Engineer: The target is the OmpA-like domain of MotY, a sodium-type flagellar protein from Vibrio parahaemolyticus serotype O3:K6.

Target sequence: YSFEDIAFTILHYERQGDQLTKASKKRLAQIADYVRHNQDIDLVLVATYTDSTDGKSESQSLSERRAESLRTYFESLGLPEDRIQVQGYGKRRPIADNGTPIGKDKNRRVVISLGRTQ

Starting nanobody sequence: QVQLVETGGGLVQPGGSLRLSCTASGFTFHIYDMNWVRQAPGKGLEWLSGIGRELGFTSYADSVKGRFTISRDNAKNTLYLQMNSLQPDDTAVYFCARPAGYFAEDPYTGLAYWGQGTQVTVSS

Predicted structure:
């Protein structure tokens, strides 16, 4: 992978349960492998989002738990805590129509961004 | 030294179109949300549009929704605003802006770095 291929990734959650899709789990592992093998990566940013199914408070709590789970995942791979920043957004910042199942699928997401000092 | 430079402004007739560009330097462009803001003569700042570091997230003020389109090209460190169906009320100086941090609560809070602006004038 080039940096441009991996620096920005959107992952999606399954409709039921609290798991990333199978394709997203595979992609997450690729991101982790890239970060472990590239020392110039000095920042991992994780933003998590829900669809509009739950209320504001419940959605915020869910996204925060998802964000912290991903922080723990990256830390377990040896990334320093100060190189990982996470934020749960709840149901804010939708990118698709929450009135459709497909739109909800797109909104149930994680955005992972990699930074490097040049 | 964060720098943002807007170009593409000018004089246009009502109903016309313009495309603004904002070239960024001095920071890692692709990890920040980016925004367009304008200031009409004698008025305060009006937030117009934001685009997340994720290209699918865009938001618009009601005053420009459906007429303006924000986009970005991370390879060129450039933010764009396509403005269609321009009206005299759209006459303003247009600025691109970047938040202070990586995680904004919404697209119009915490804008810390600004360009010099580009003038757009819509007149017969």
């Amino acid at each position: 992978y080039s940096f441009e291929d991996i620096a920005f990734t959107i992952l999606h959650y399954e409709r039921q349960g609290d798991q990333l899709t199978k394709a997203s789990k595979k992609r997450l592992a690729q991101i982790a492998d890239y970060v472990r093998h590239n020392q110039d990566i000095d920042l991992v940013l994780v933003a998590t989002y829900t669809d509009s199914t739950d209320g504001k408070s419940e959605s915020q709590s869910l996204s925060e738990r998802r964000a912290e789970s991903l922080r723990t995942y990256f830390e377990s791979l040896g990334l320093p805590e100060d190189r990982i920043q996470v934020q749960g957004y709840g149901k804010r910042r939708p990118i698709a129509d929450n009135g459709t199942p497909i739109g909800k699928d797109k909104n149930r997401r994680v955005v992972i961004s990699l930074g490097r000092t040049q | 030294q964060v720098q943002l430079v807007e170009t593409g402004g000018g004089l246009v007739q009502p109903g016309g179109s313009l495309r603004l560009s904002c070239t960024a330097s001095g920071f890692t462009f692709h990890i920040y949300d980016m925004n367009w803001v304008r200031q009409a003569p004698g008025k305060g700042l009006e937030w117009l549009s934001g685009i997340g570091r994720e290209l699918g997230f865009t938001s618009y003020a009601d005053s420009v929704k459906g007429r303006f389109t924000i986009s970005r090209d991370n390879a060129k460190n450039t933010l764009y605003l396509q403005m269609n169906s321009l009206q005299p009320d759209d006459t303003a100086v247009y600025f691109c802006a970047r938040p202070a941090g990586y995680f904004a609560e919404d697209p119009y809070t915490g804008l810390a770095y600004w360009g010099q602006g580009t003038q757009v004038t819509v007149s017969s």

What does the site look like?

Analyst: The structures and binding effects here are all computed, with nothing measured. Numbering is sequential along each chain and follows no antibody scheme.

The target offers a partly hydrophobic strand surface and several arginines. From the nanobody's CDR3, Tyr102 and Phe103 lie on the strands around target Leu45 and Gln85. Binder Asp33, Glu54 and Glu105 form salt bridges with target Arg93, Arg109 and Arg92, respectively. In CDR1, His30 rests against Phe3 in a target helix.

Engineer: The first step changes the binder's alanine 104 to proline, in CDR3. What happens?

Analyst: The modelled interaction gets stronger, and the mutation is kept. Both residues make a backbone hydrogen bond to target Tyr89, so the contacts don't explain the gain. Proline restricts the backbone and may steady the loop in a suitable shape.

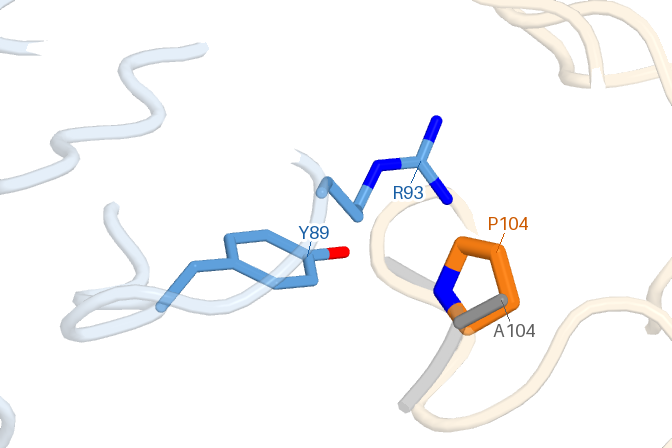
Alanine 104 to proline, with the old side chain gray, the new one orange, and target Tyr89 and Arg93 blue. The close-ups each come from a single predicted structure, whose polar contacts are dashed; the text counts only contacts that most of the models share.

Engineer: What about proline 104 to methionine?

Analyst: It ranks lower, so proline stays. The hydrogen bond to target Tyr89 disappears, and methionine only grazes that residue and Arg93. Binder Glu105 gains a hydrogen bond to target Gln87, but the long, flexible side chain may unsettle the loop.

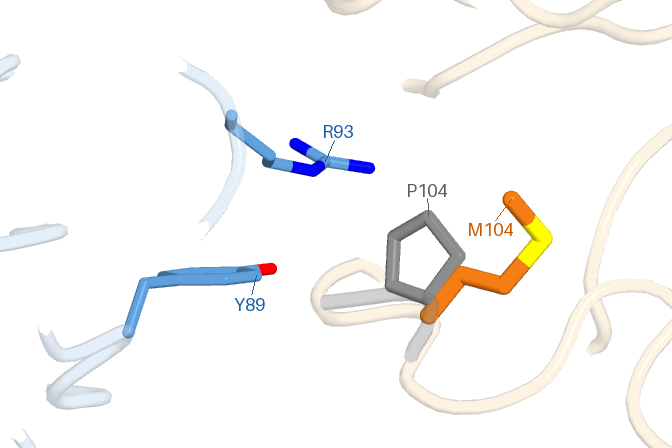
Proline 104 to methionine, beside target Tyr89 and Arg93.

Engineer: How does histidine 30 to tryptophan fare in CDR1?

Analyst: It ranks about the same and isn't carried forward. Tryptophan lies against target Phe3 and Ala7 but gives up histidine's hydrogen bond to the backbone of target Leu114. The larger ring's packing may offset that loss.

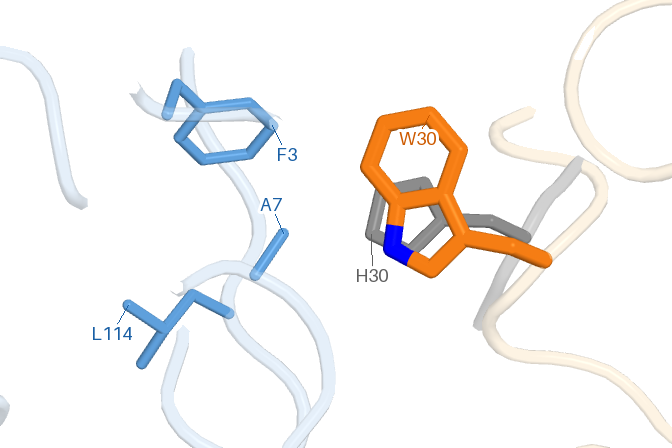
Histidine 30 to tryptophan, with target Phe3, Ala7 and Leu114.

Engineer: And phenylalanine 103 to leucine, in CDR3?

Analyst: The calculation strongly disfavors it. Phenylalanine spans target Leu45, Val46, Gln85, Val86, Gln87 and Tyr89, whereas the leucine variant can't be placed reliably on the target. With no new contacts to inspect, I can only infer that this patch needs the broad, flat ring.

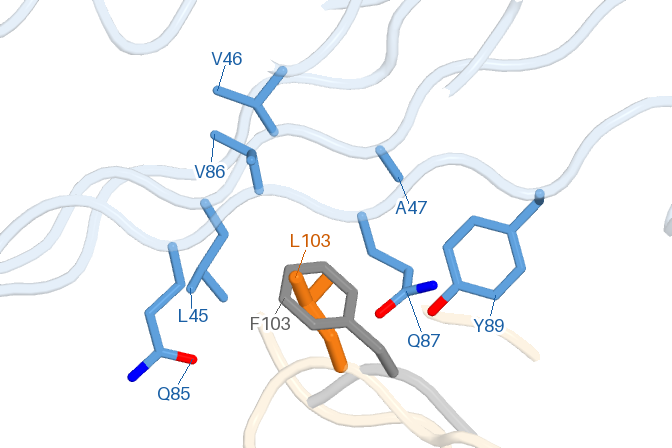
Phenylalanine 103 to leucine, with target residues including Leu45, Gln87 and Tyr89.

Engineer: In CDR2, what does arginine 53 to tryptophan do?

Analyst: The ranking hardly moves, and arginine stays. Arginine touches target Leu45 and hydrogen bonds to Ser113, while tryptophan covers target Ala47, Val111 and Ser113. Neighboring binder Glu54 loses its salt bridge, which may cancel any benefit from the new packing.

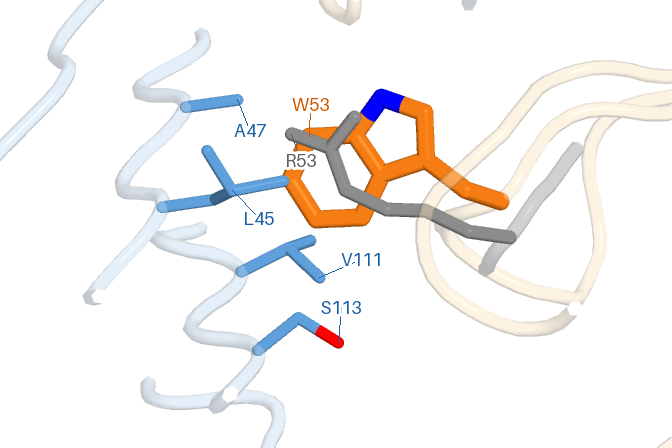
Arginine 53 to tryptophan, with target Leu45, Ala47, Val111 and Ser113.

Engineer: Next door, what comes of glutamate 54 to aspartate?

Analyst: It ranks higher and joins Pro104 in the best design so far. Aspartate keeps the salt bridge to target Arg109 and the contact with Val111, while giving up glutamate's packing against target Phe8 and Ile10. The shorter acid may hold the same charge pair with less flexibility to lose on binding.

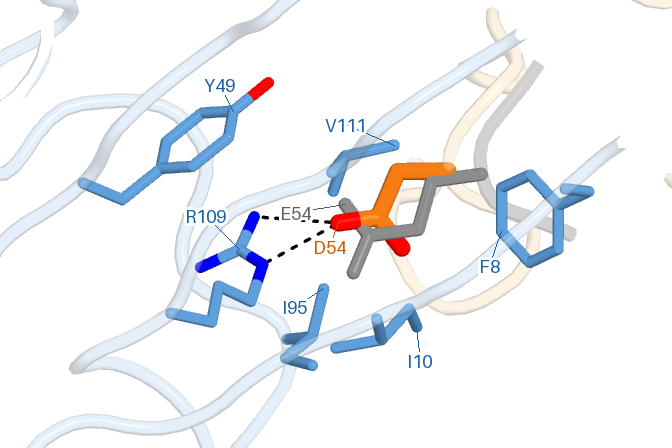
Glutamate 54 to aspartate, with target Phe8, Ile10, Arg109 and Val111.

Engineer: Still in CDR2, how about phenylalanine 57 to tyrosine?

Analyst: The modelled interaction is essentially unchanged, so phenylalanine remains. Either ring rests against target Arg93, and the added hydroxyl finds no apparent partner.

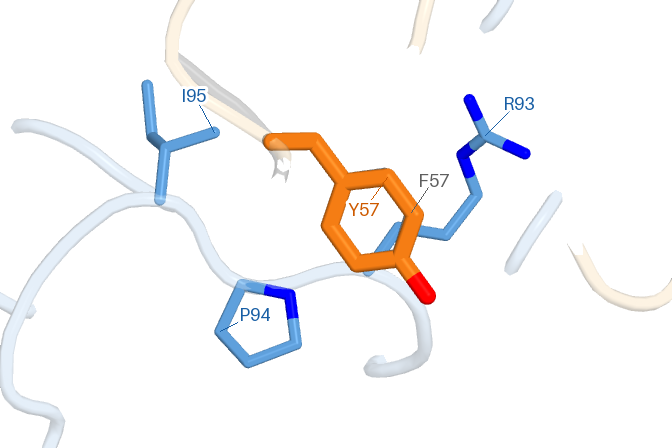
Phenylalanine 57 to tyrosine, beside target Arg93, Pro94 and Ile95.

Engineer: What happens with histidine 30 to asparagine?

Analyst: This step is disfavored by the calculation. Asparagine preserves the hydrogen bond to the target's Leu114 backbone but loses contact with Phe3. New contacts from binder Thr28 and Ile31 don't make up the difference. Since tryptophan holds level without that hydrogen bond, a ring against target Phe3 seems the more valuable feature.

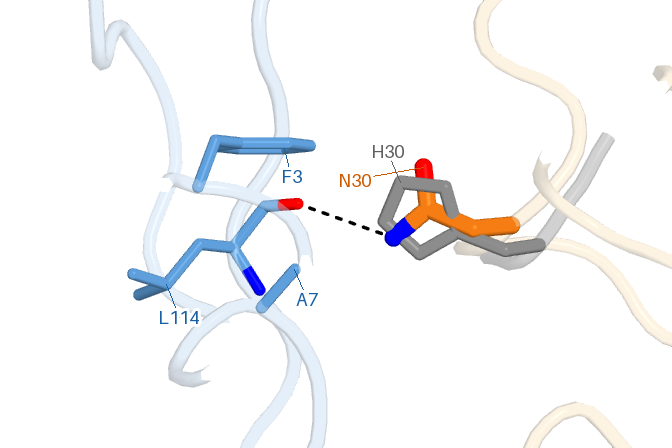
Histidine 30 to asparagine, with target Phe3, Ala7 and Leu114.

Engineer: And aspartate 33 to tryptophan, also in CDR1?

Analyst: The modelled interaction gets much weaker. Tryptophan still touches target Arg93, but the salt bridge is gone. Even with extra packing from binder Arg53 and Asp54, a bulky neutral ring appears to be a poor substitute for the negative charge.

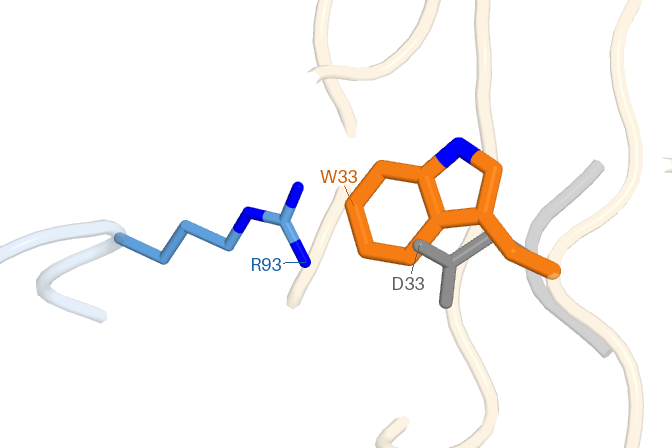
Aspartate 33 to tryptophan, beside target Arg93.

Engineer: Where does proline 107 to leucine, in CDR3, come out?

Analyst: It ranks level with the best design so far and isn't adopted. Proline has no consistent contact with the target, and leucine merely brushes target Arg93. Binder Phe57 and Pro104 each gain a contact without evident benefit, and position 107 itself looks peripheral.

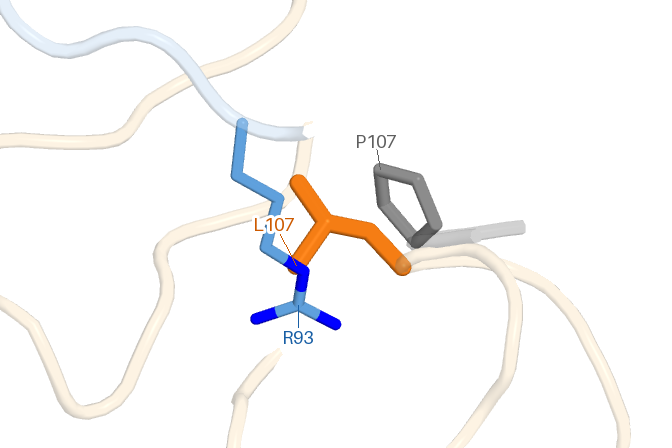
Proline 107 to leucine, with target Arg93.

Engineer: What about aspartate 54 to isoleucine?

Analyst: It ranks far lower, and no dependable bound arrangement emerges. Isoleucine cannot replace aspartate's salt bridge to target Arg109. Both acids make that bridge, which suggests charge matters more here than hydrophobic contact with target Val111.

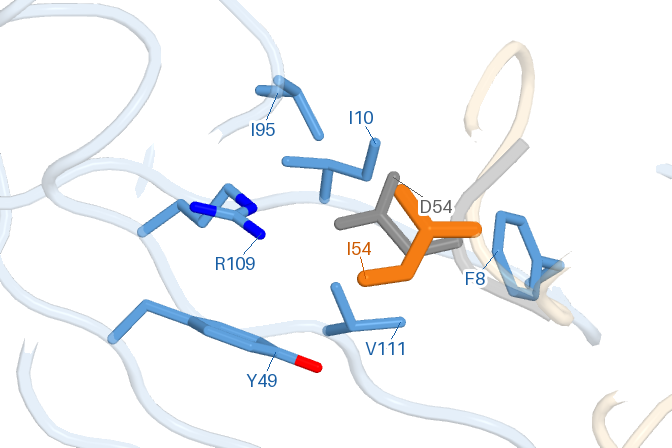
Aspartate 54 to isoleucine, with target residues including Arg109 and Val111.

Engineer: How does arginine 53 to valine compare?

Analyst: The calculation has no real preference, so arginine is retained. Valine loses the hydrogen bond to target Ser113 and the packing on Leu45, and only skims the surface. With three such different side chains ranking alike, this position appears tolerant.

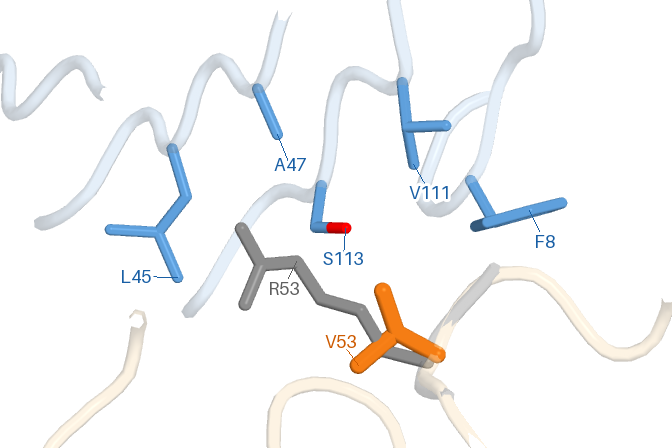
Arginine 53 to valine, with target Phe8, Leu45, Val111 and Ser113.

Engineer: And phenylalanine 57 to glycine?

Analyst: That makes the modelled interaction weaker. Removing the ring removes its contact with target Arg93. Binder Arg53 also leaves its usual partners and sits near that arginine, positive against positive, while binder His30 loses target Phe3. The cost may therefore extend beyond the missing ring.

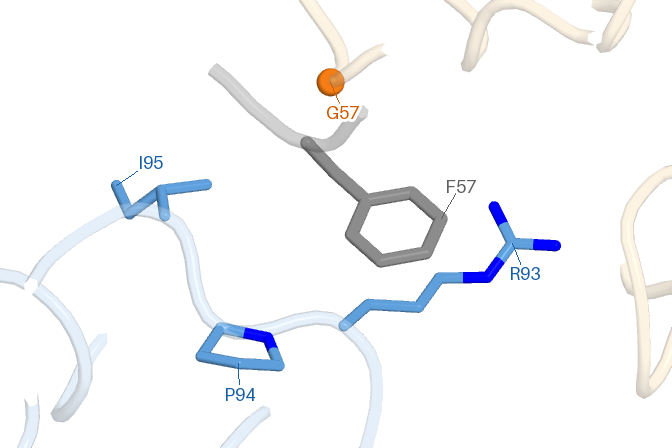
Phenylalanine 57 to glycine, beside target Arg93, Pro94 and Ile95.

Engineer: What does phenylalanine 103 to valine give?

Analyst: A far lower ranking. As with leucine, the prediction yields no trustworthy complex. Valine is hydrophobic but probably too small to cover the patch that phenylalanine occupies between target Leu45 and Tyr89.

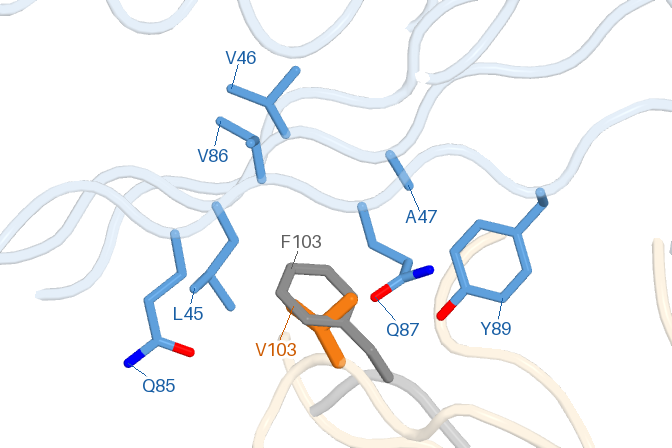
Phenylalanine 103 to valine, with target residues including Leu45, Gln87 and Tyr89.

Engineer: How about phenylalanine 57 to isoleucine?

Analyst: It is heavily disfavored by the calculation. Isoleucine keeps contact with target Arg93 and adds Ile95, but binder Asp54 loses its salt bridge to target Arg109. A branched side chain may distort CDR2, which could explain why it costs more than glycine while either aromatic ring fits.

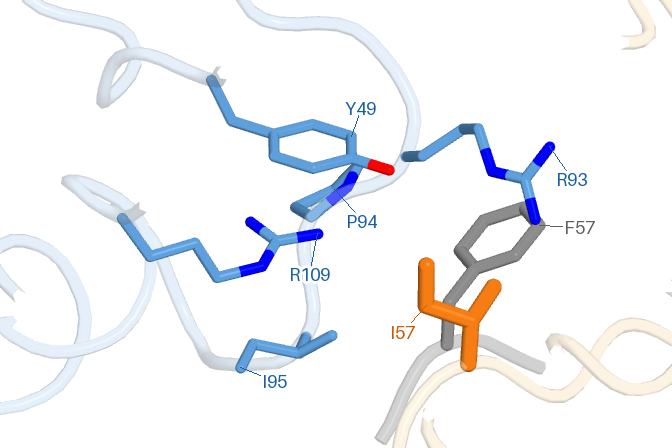
Phenylalanine 57 to isoleucine, with target Arg93, Ile95 and Arg109.

Engineer: What follows from proline 104 to isoleucine?

Analyst: The modelled interaction becomes much weaker. The backbone hydrogen bond to target Tyr89 gives way to glancing contacts, and binder Ile31 and Arg53 both lose target Leu45. Alanine and proline keep that bond while methionine and isoleucine lose it, so the position seems to need a compact residue.

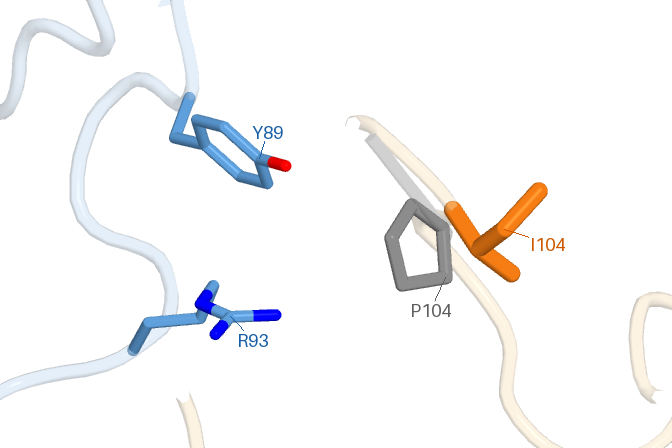
Proline 104 to isoleucine, beside target Tyr89 and Arg93.

Engineer: And isoleucine 31 to leucine, in CDR1?

Analyst: The calculation favors this mutation, and it is kept. Leucine maintains isoleucine's contact with target Leu45 and also reaches Ser113. Moving the branch farther from the backbone may let it fit more closely against the strands.

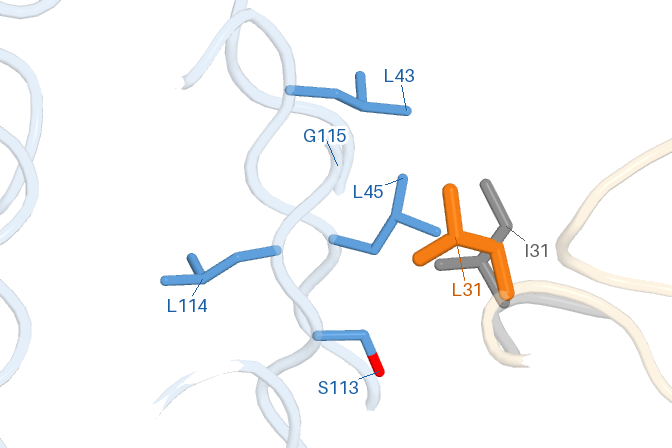
Isoleucine 31 to leucine, with target residues including Leu45 and Ser113.

Engineer: Which design is best overall?

Analyst: The one combining alanine 104 to proline, glutamate 54 to aspartate and isoleucine 31 to leucine. It ranks far higher than the start, and its interface is predicted with confidence.

Final sequence: QVQLVETGGGLVQPGGSLRLSCTASGFTFHLYDMNWVRQAPGKGLEWLSGIGRDLGFTSYADSVKGRFTISRDNAKNTLYLQMNSLQPDDTAVYFCARPAGYFPEDPYTGLAYWGQGTQVTVSS

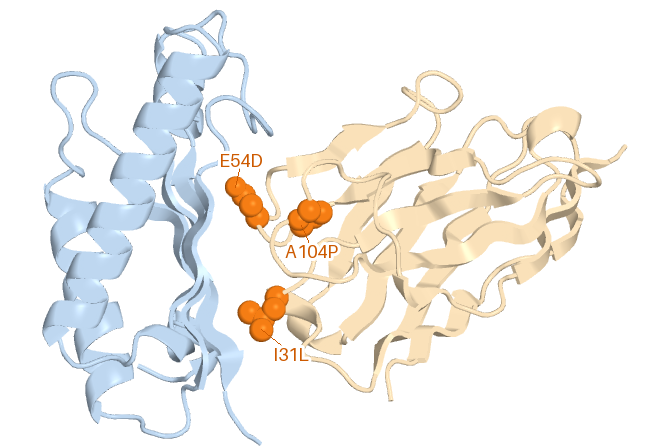
The final complex, with the target pale blue, the binder pale orange and the side chains that differ from the start as orange spheres.

Engineer: So what does this target want from a binder?

Analyst: The predictions favor aromatic packing on the strands together with acids facing the arginines. On the binder, that means Phe103 over the patch around target Leu45, Asp33 against target Arg93, and an acid at 54, preferably aspartate, against target Arg109. Binder Tyr102 and Glu105 fit the same pattern, though no step tests them.

The predictions also favor leucine at binder position 31, compact proline at 104, and rings at 30 and 57 to meet target Phe3 and Arg93. Binder positions 53 and 107 tolerate the substitutions tried. The changes to avoid, by these calculations, are trading the acid at 33 or 54 for a hydrophobic residue, removing the ring at 30, 57 or 103, and adding bulk at 104.